The target was a DUF1330 domain-containing protein from Campylobacterales.

Target sequence: MEKYTVVIEGTFNDNKMQSEEFAQYSKRSNANGEAHGGIVKNKFMIEGNLTQSNTPHFVILIEFPSKDAAKKAFSSEEYLSIIYLRDIIFKDVKILLPK

Starting antibody Fv, numbered sequentially along each chain: VH: EVKLVESGGGLVQPGGSLKLSCAASGITVSSNYMSWVRQTPEKRLEWVAYIVPDSDITYYPDTVKGRFTISRDNAKNSLYLQMSSLRSEDTAMYYCARRLYPTKYNYYIDVWGAGTTVTVSS VL: DIQMTQSPSSLSASLGGKVTITCKASQDISNVLAWYQHKPGKGPRLLIQYANKLQPDIPSRFTGSGSGRDYSFSISNLEPEDIAIYYCLQRFNGLTFGGGTQLEIK

The predicted pose of the binder on its target:
């Protein structure tokens, strides 16, 4: 099976980067990702946008052992259980599946 | 209007097999988290399977893993539960259900069918 | 696994009265708790989400409250149609139903 990279981009709600909700989401999402073989390959905090359109605050690349492992990581009961935190802390988030 | 209609229940001997069906209208089975939940004779509710939208990814609790298989047929807009190696403790009313994708506003199973009864006995 | 202890397992009350059902979680579930009504021959019906948020088209005589590990569900002005089994459900981590409470009306 070929390794598979997921692209995550997102924007925080005001004052949520240092929130307890973000701390809990980060802890549980990282543990869940690792349980599915996910490895963070790149993490970019975004300074600006050369087109001046919608600019995410961050972009994260996570490599998984397979596309199925990536899909399982974001559909497991553990992950589904923390999506309410994700919705509280992020104004926008996309978990993108490259071709 | 969303409707989920289960069928295929019946009486079966231990070790036997049975396939449950759920016909859906008002929602698209392939684009939703779909689940089977059972109610035991003791009135406990337990989930027994769910399937991820637009995929073949499925989940089961340990109590049924390896014996039950959830699947769907997109052309018929239907959900299935194949049960094998049935045991007396699998006796229950089986419900077809939709799990909502979680948000801070909605986080639960919102639509249920009326159920179909499975009885496993000698 | 988060266990949900629902009490009482059954209760009986008079028309027009009020009843209260409780669920205790084995750990803090941060209000990620729902209440369901289940009548014979029908599927369970969602009444309340997030401990206290009433679903559309559910009468306001159904209420939910609580926080942390301890949650309550009440029905006031009891009507004959309220005869059912009631369940709590947590989805804070995993998915666990309470054991159910059979409501009878005398």

Every structure and every shift in binding described here came from computation, and none was confirmed by measurement.

For the first mutant, heavy-chain T103S with light-chain R91M and N93K, we'd expect binding to be weaker than that of the starting design, our incumbent. Light-chain Arg91 had formed a salt bridge with target Glu77, which methionine cannot make, while the other two positions had only grazed the target. The mutant could not be placed with confidence, so its contacts were unknown.

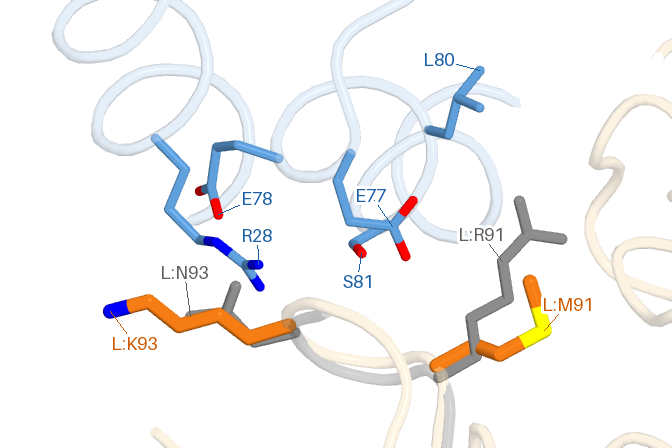
Light-chain N93K and R91M are shown near target Arg28, Glu77 and Glu78, with old side chains gray, new ones orange and target residues blue. Each close-up shows one of several predicted models, with close polar atoms joined by dashes; the text follows the consensus of the predictions, so the two can differ.

Versus the incumbent, the heavy-chain I57R, Y101Q and Y107R mutant was probably the weaker binder. Ile57 had rested against target Lys71 and Lys72, where arginine might be repelled. Tyr101 had touched target Ile83 and hydrogen-bonded to Arg86, and Tyr107 had leaned on target Tyr84. No reliable structure emerged to show which loss mattered.

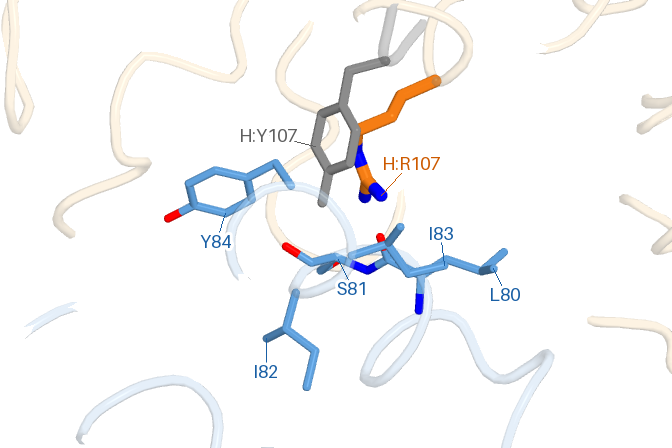
Heavy-chain Y107R is overlaid on the earlier pose near target Ile83 and Tyr84.

Following heavy-chain Y59D and Y101L with light-chain R91H, predicted binding was reduced. Heavy-chain Tyr59 had lain against target Ser75 and Ser76, hydrogen-bonding to Ser75 and the backbone of Lys72 and Ser76. Aspartate was probably too short for that job, but the Arg86 and Glu77 contacts were also at risk, and the pose was uncertain.

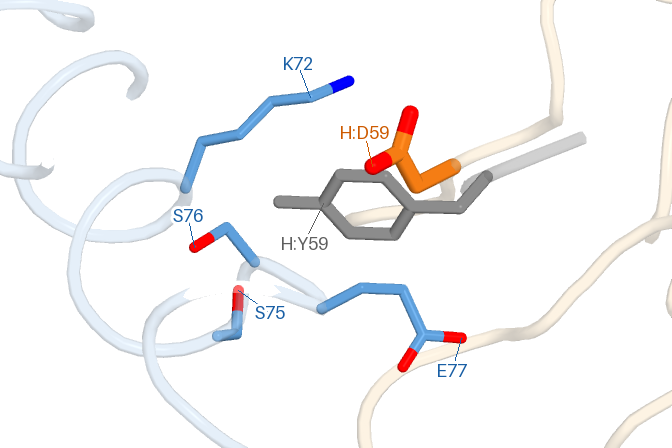
Heavy-chain Y59D is shown with target Lys72, Ser75 and Ser76.

With heavy-chain Y108G and light-chain R91F and N93R, we'd expect stronger binding than the incumbent's, and this mutant replaced it. Light-chain Phe91 traded the Glu77 salt bridge for packing against target Leu80 and Ser81, plausibly a good home for a nonpolar ring. Light-chain Arg93 paired with target Glu78, though close to the like charge of Arg28. Heavy-chain position 108 made no lasting contact before or after, while heavy-chain Tyr33 gained target Ser75. The credit could not be divided.

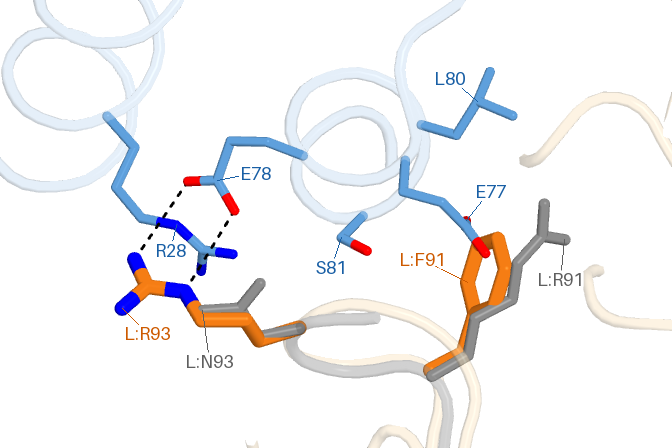
Light-chain R91F and N93R are shown with target Arg28, Glu78, Leu80 and Ser81.

Against this new incumbent, heavy-chain I57D and T103S with light-chain R93K probably gave a far weaker binder. Aspartate might seem to suit target Lys71 and Lys72, but isoleucine had offered them nonpolar packing, and lysine might not reproduce arginine's pairing with Glu78. Without a dependable model, both explanations remained guesses.

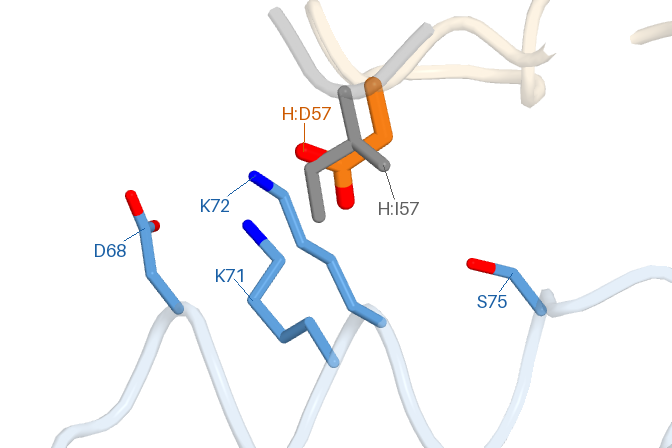
Heavy-chain I57D is shown with target Asp68, Lys71 and Lys72.

Following heavy-chain S31D, T103S and Y107F, predicted binding was enhanced, and all three were kept. Position 103 still only brushed target Tyr84 and Asp87. Neither position 31 nor, by now, position 107 held the target before or after, and light-chain Gly94 lost its hydrogen bond to target Ser81. The contacts did not explain the gain.

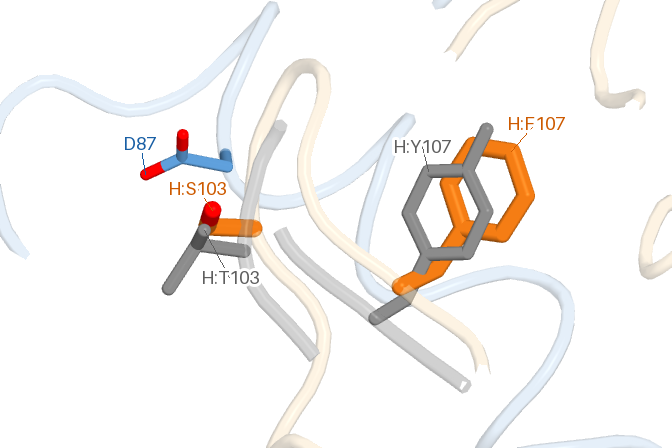
Heavy-chain T103S and Y107F are shown with target Asp87.

For heavy-chain V52K and Y101F with light-chain R93K, we'd expect binding far weaker than the incumbent's. Heavy-chain Val52 had sat against target Ser75, where a long, charged side chain might not fit. Phenylalanine lacked the hydroxyl that Tyr101 could offer target Arg86, and the Glu78 pairing was again altered. No convincing complex was found.

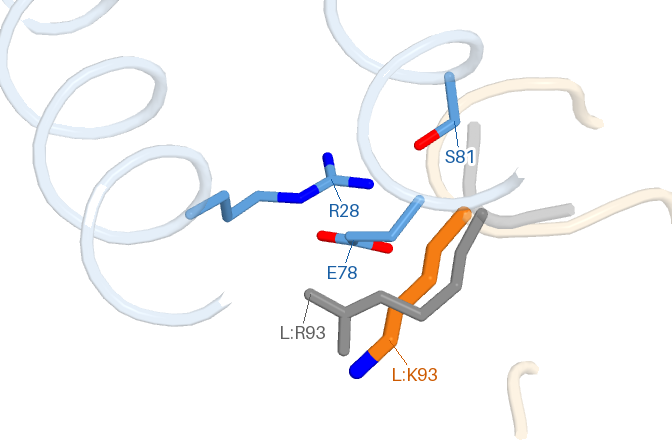
Light-chain R93K is shown with target Arg28, Glu78 and Ser81.

Versus the incumbent, heavy-chain V52M alone probably made a far weaker binder. Even this uncharged replacement left the binding mode unresolved. That suggested the space beside target Ser75 suited compact valine and had little room for a longer side chain.

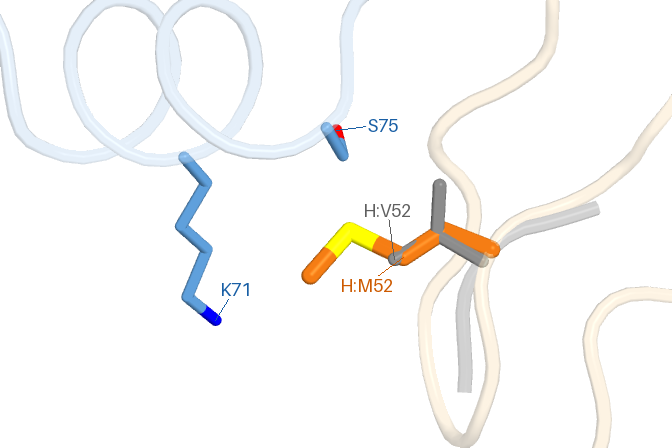
Heavy-chain V52M is shown with target Lys71 and Ser75.

After heavy-chain Y101F with light-chain F91L and R93K, predicted binding fell sharply. Leucine offered target Leu80 and Ser81 less surface than the ring had, and the Arg86 and Glu78 contacts were again in question. The pose was unreliable. Every mutant with light-chain Lys93 had fared poorly, but that change was never tested alone.

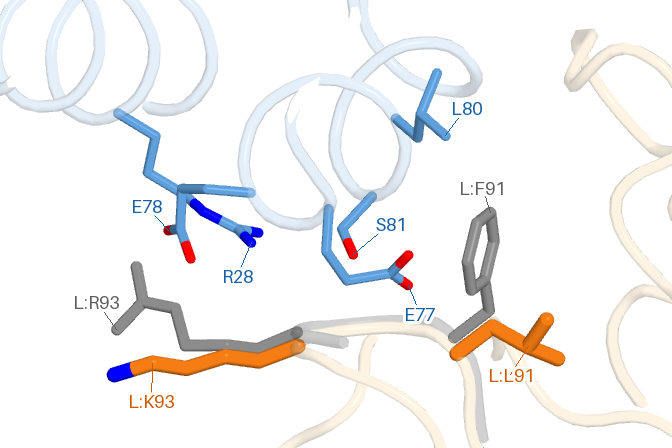
Light-chain R93K and F91L are shown with target Glu78, Leu80 and Ser81.

For the heavy-chain Y50F mutant, we'd expect much weaker binding than the incumbent's. Tyr50, in CDR-H2, had hydrogen-bonded to the backbone of target Ser75 and Glu77 and pressed on Leu80. Phenylalanine merely grazed Glu77. Light-chain Phe91 lost its packing too, and new contacts to target Leu80 and Ser81 evidently did not compensate. One hydroxyl seemed to anchor the whole neighborhood.

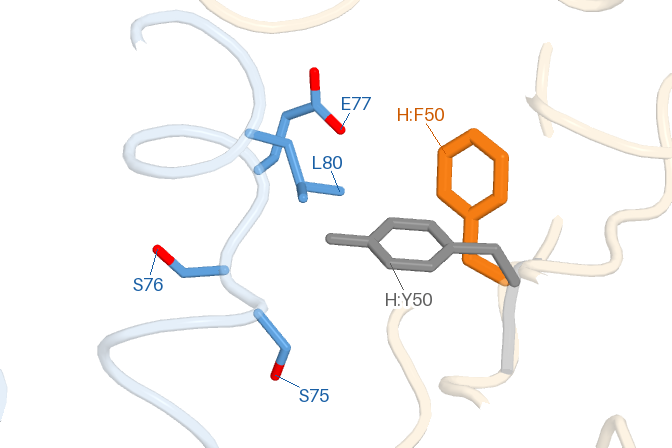
Heavy-chain Y50F is shown with target Ser75, Glu77 and Leu80.

Versus the incumbent, the light-chain Y50R mutant was probably the stronger binder, and it took over. This CDR-L2 tyrosine had packed against target Tyr84, whereas arginine hardly reached it. The ring was apparently dispensable, but no new contact accounted for the improvement.

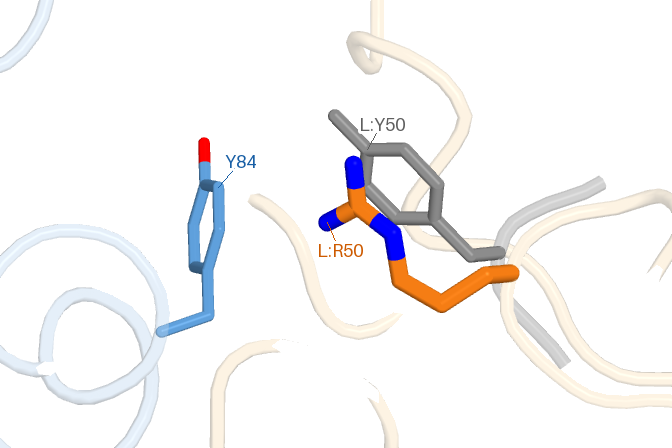
Light-chain Y50R is shown with target Tyr84.

Following light-chain F91M, predicted binding was reduced. Phenylalanine had covered target Leu80 and Ser81, while methionine only skimmed Ser81. Heavy-chain Pro102 also lost Leu80, although light-chain Gly94 regained its bond to Ser81. This patch seemed to prefer a broad, rigid ring to a flexible side chain.

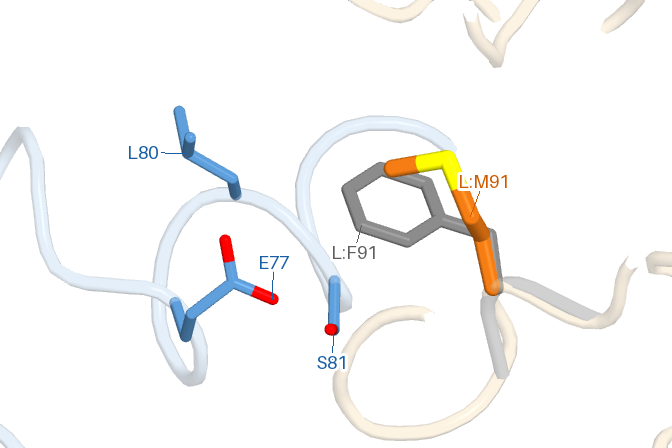
Light-chain F91M is shown with target Leu80 and Ser81.

With heavy-chain I57R and R99T, we'd expect binding far below the incumbent's. Threonine could not keep Arg99's salt bridge to target Glu77, and position 57 again brought positive charge toward target Lys71 and Lys72. Either could have hurt, and the modelled placement was too doubtful to tell.

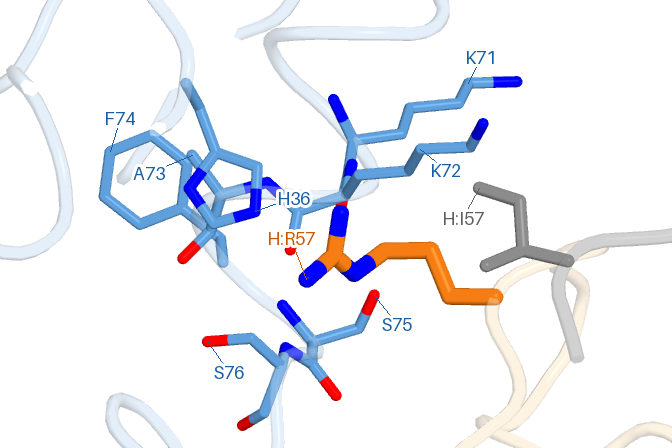
Heavy-chain I57R is overlaid on the earlier pose near target Lys71, Lys72 and Ser75.

Versus the incumbent, heavy-chain Y59S with light-chain R50S and F92I probably gave the weaker binder. Light-chain Ile92 preserved the backbone hydrogen bond to target Arg28 and the packing on Tyr84, and light-chain Ser50 gave up only a faint touch. Heavy-chain Ser59 lost tyrosine's whole hold on target Lys72, Ser75 and Ser76, making it the likeliest cause, though not an isolated one.

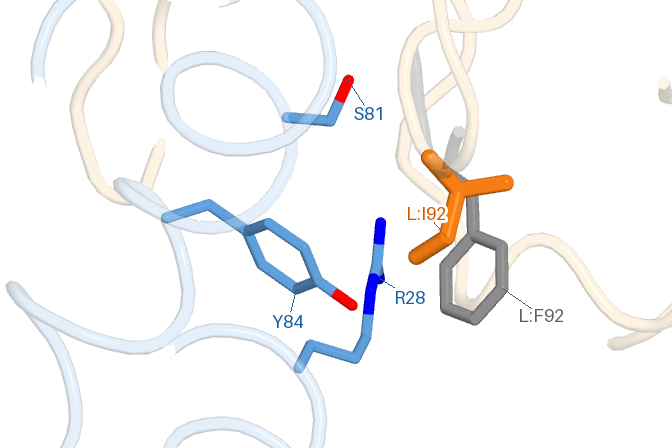
Light-chain F92I is shown with target Arg28, Ser81 and Tyr84.

Following heavy-chain I109M and light-chain R93W, predicted binding was enhanced, and this mutant became the incumbent. Light-chain Trp93 gave up the Glu78 salt bridge and lay against target Arg28, plausibly replacing repulsion with a favorable contact between ring and cation. Heavy-chain position 109 stayed off the target but may have contributed indirectly. Elsewhere in the heavy chain, Trp47 and Tyr50 gained packing on target Glu77 and Lys104 on Tyr84, while Tyr33 lost Ser75.

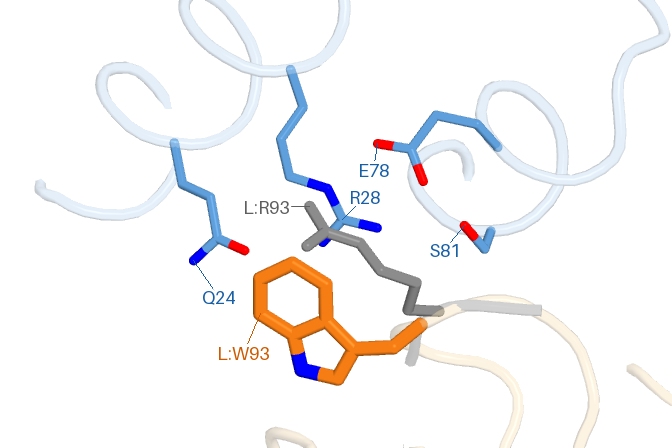
Light-chain R93W is shown with target Gln24, Arg28 and Glu78.

For heavy-chain Y33E with light-chain V32L and G94D, we'd expect far weaker binding than the incumbent's. Heavy-chain Tyr33 had covered target Leu80, an unpromising partner for a charge. Light-chain Val32 had touched target Tyr84, and Gly94 had bonded to Ser81 through its backbone, so larger residues risked crowding. No trustworthy structure separated these effects.

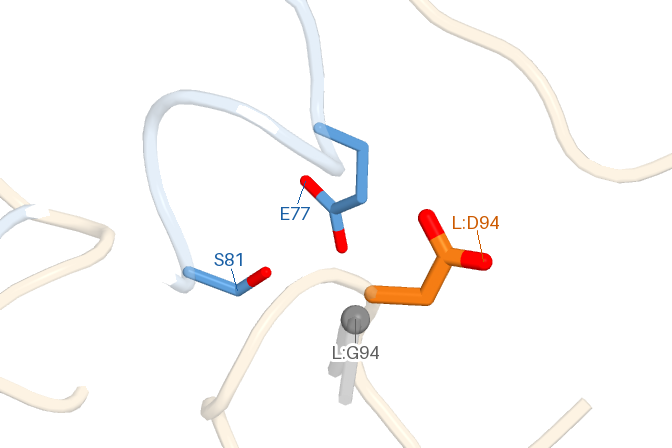
Light-chain G94D is overlaid on the earlier pose near target Glu77 and Ser81.

Versus the incumbent, the heavy-chain Y50K, Y59S and P102I mutant was probably a much weaker binder. It removed both tyrosines that hydrogen-bonded to the target backbone around Ser75, along with the proline resting on target Leu80 and Ile83. Its position on the target could not be established.

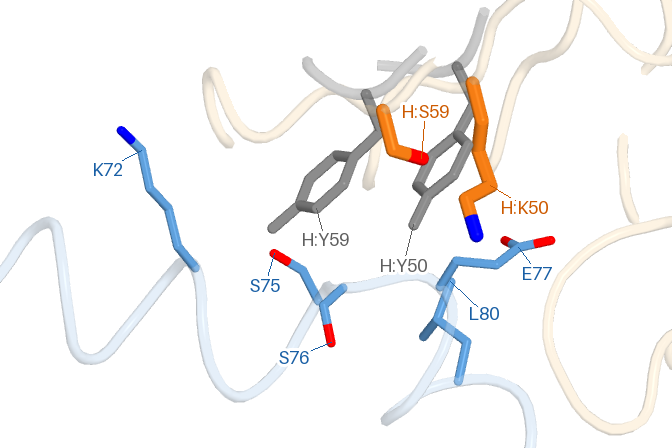
Heavy-chain Y50K and Y59S are overlaid on the earlier pose near target Ser75, Ser76 and Glu77.

The best design overall carried heavy-chain S31D, T103S, Y107F, Y108G and I109M with light-chain Y50R, R91F and N93W. It was predicted to bind far better than the start, with a confidently modelled interface.

Final sequence: VH: EVKLVESGGGLVQPGGSLKLSCAASGITVSDNYMSWVRQTPEKRLEWVAYIVPDSDITYYPDTVKGRFTISRDNAKNSLYLQMSSLRSEDTAMYYCARRLYPSKYNFGMDVWGAGTTVTVSS VL: DIQMTQSPSSLSASLGGKVTITCKASQDISNVLAWYQHKPGKGPRLLIQRANKLQPDIPSRFTGSGSGRDYSFSISNLEPEDIAIYYCLQFFWGLTFGGGTQLEIK

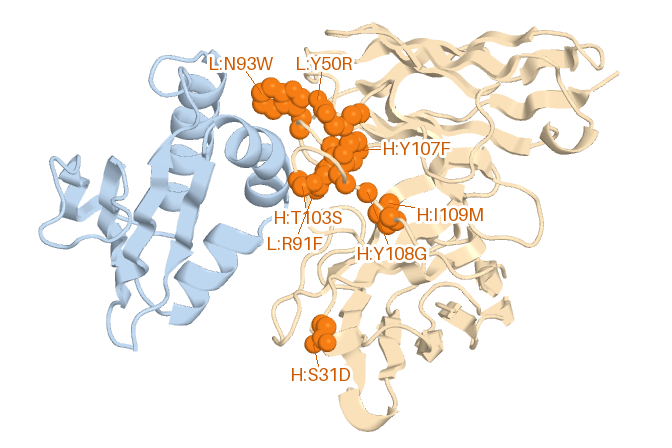
The final complex is shown with the target pale blue, the binder pale orange and side chains that differ from the start as orange spheres.

So what did the predictions favor on this mostly helical surface? Around target Ser75 to Glu77, they favored tyrosines at heavy-chain 50 and 59 to reach the backbone, and compact valine at heavy-chain 52. Over target Leu80 and Ser81, they favored phenylalanine at light-chain 91, with heavy-chain Tyr33 and Pro102 also covering Leu80. Beside target Arg28, the best design had tryptophan at light-chain 93.

It also retained heavy-chain Ile57 against the target's lysines, Arg99 paired with Glu77, Tyr101 at Ile83 and Arg86, and Lys104 at Tyr84 and Asp87, as well as light-chain Val32 and Phe92 on Tyr84. The evidence for these was less direct, since none was changed alone.

The clearest things to avoid were removing the hydroxyl at heavy-chain 50, lengthening heavy-chain 52 and replacing the ring at light-chain 91. More tentatively, the predictions disfavored either charge at heavy-chain 57, a short side chain at heavy-chain 59 and lysine at light-chain 93.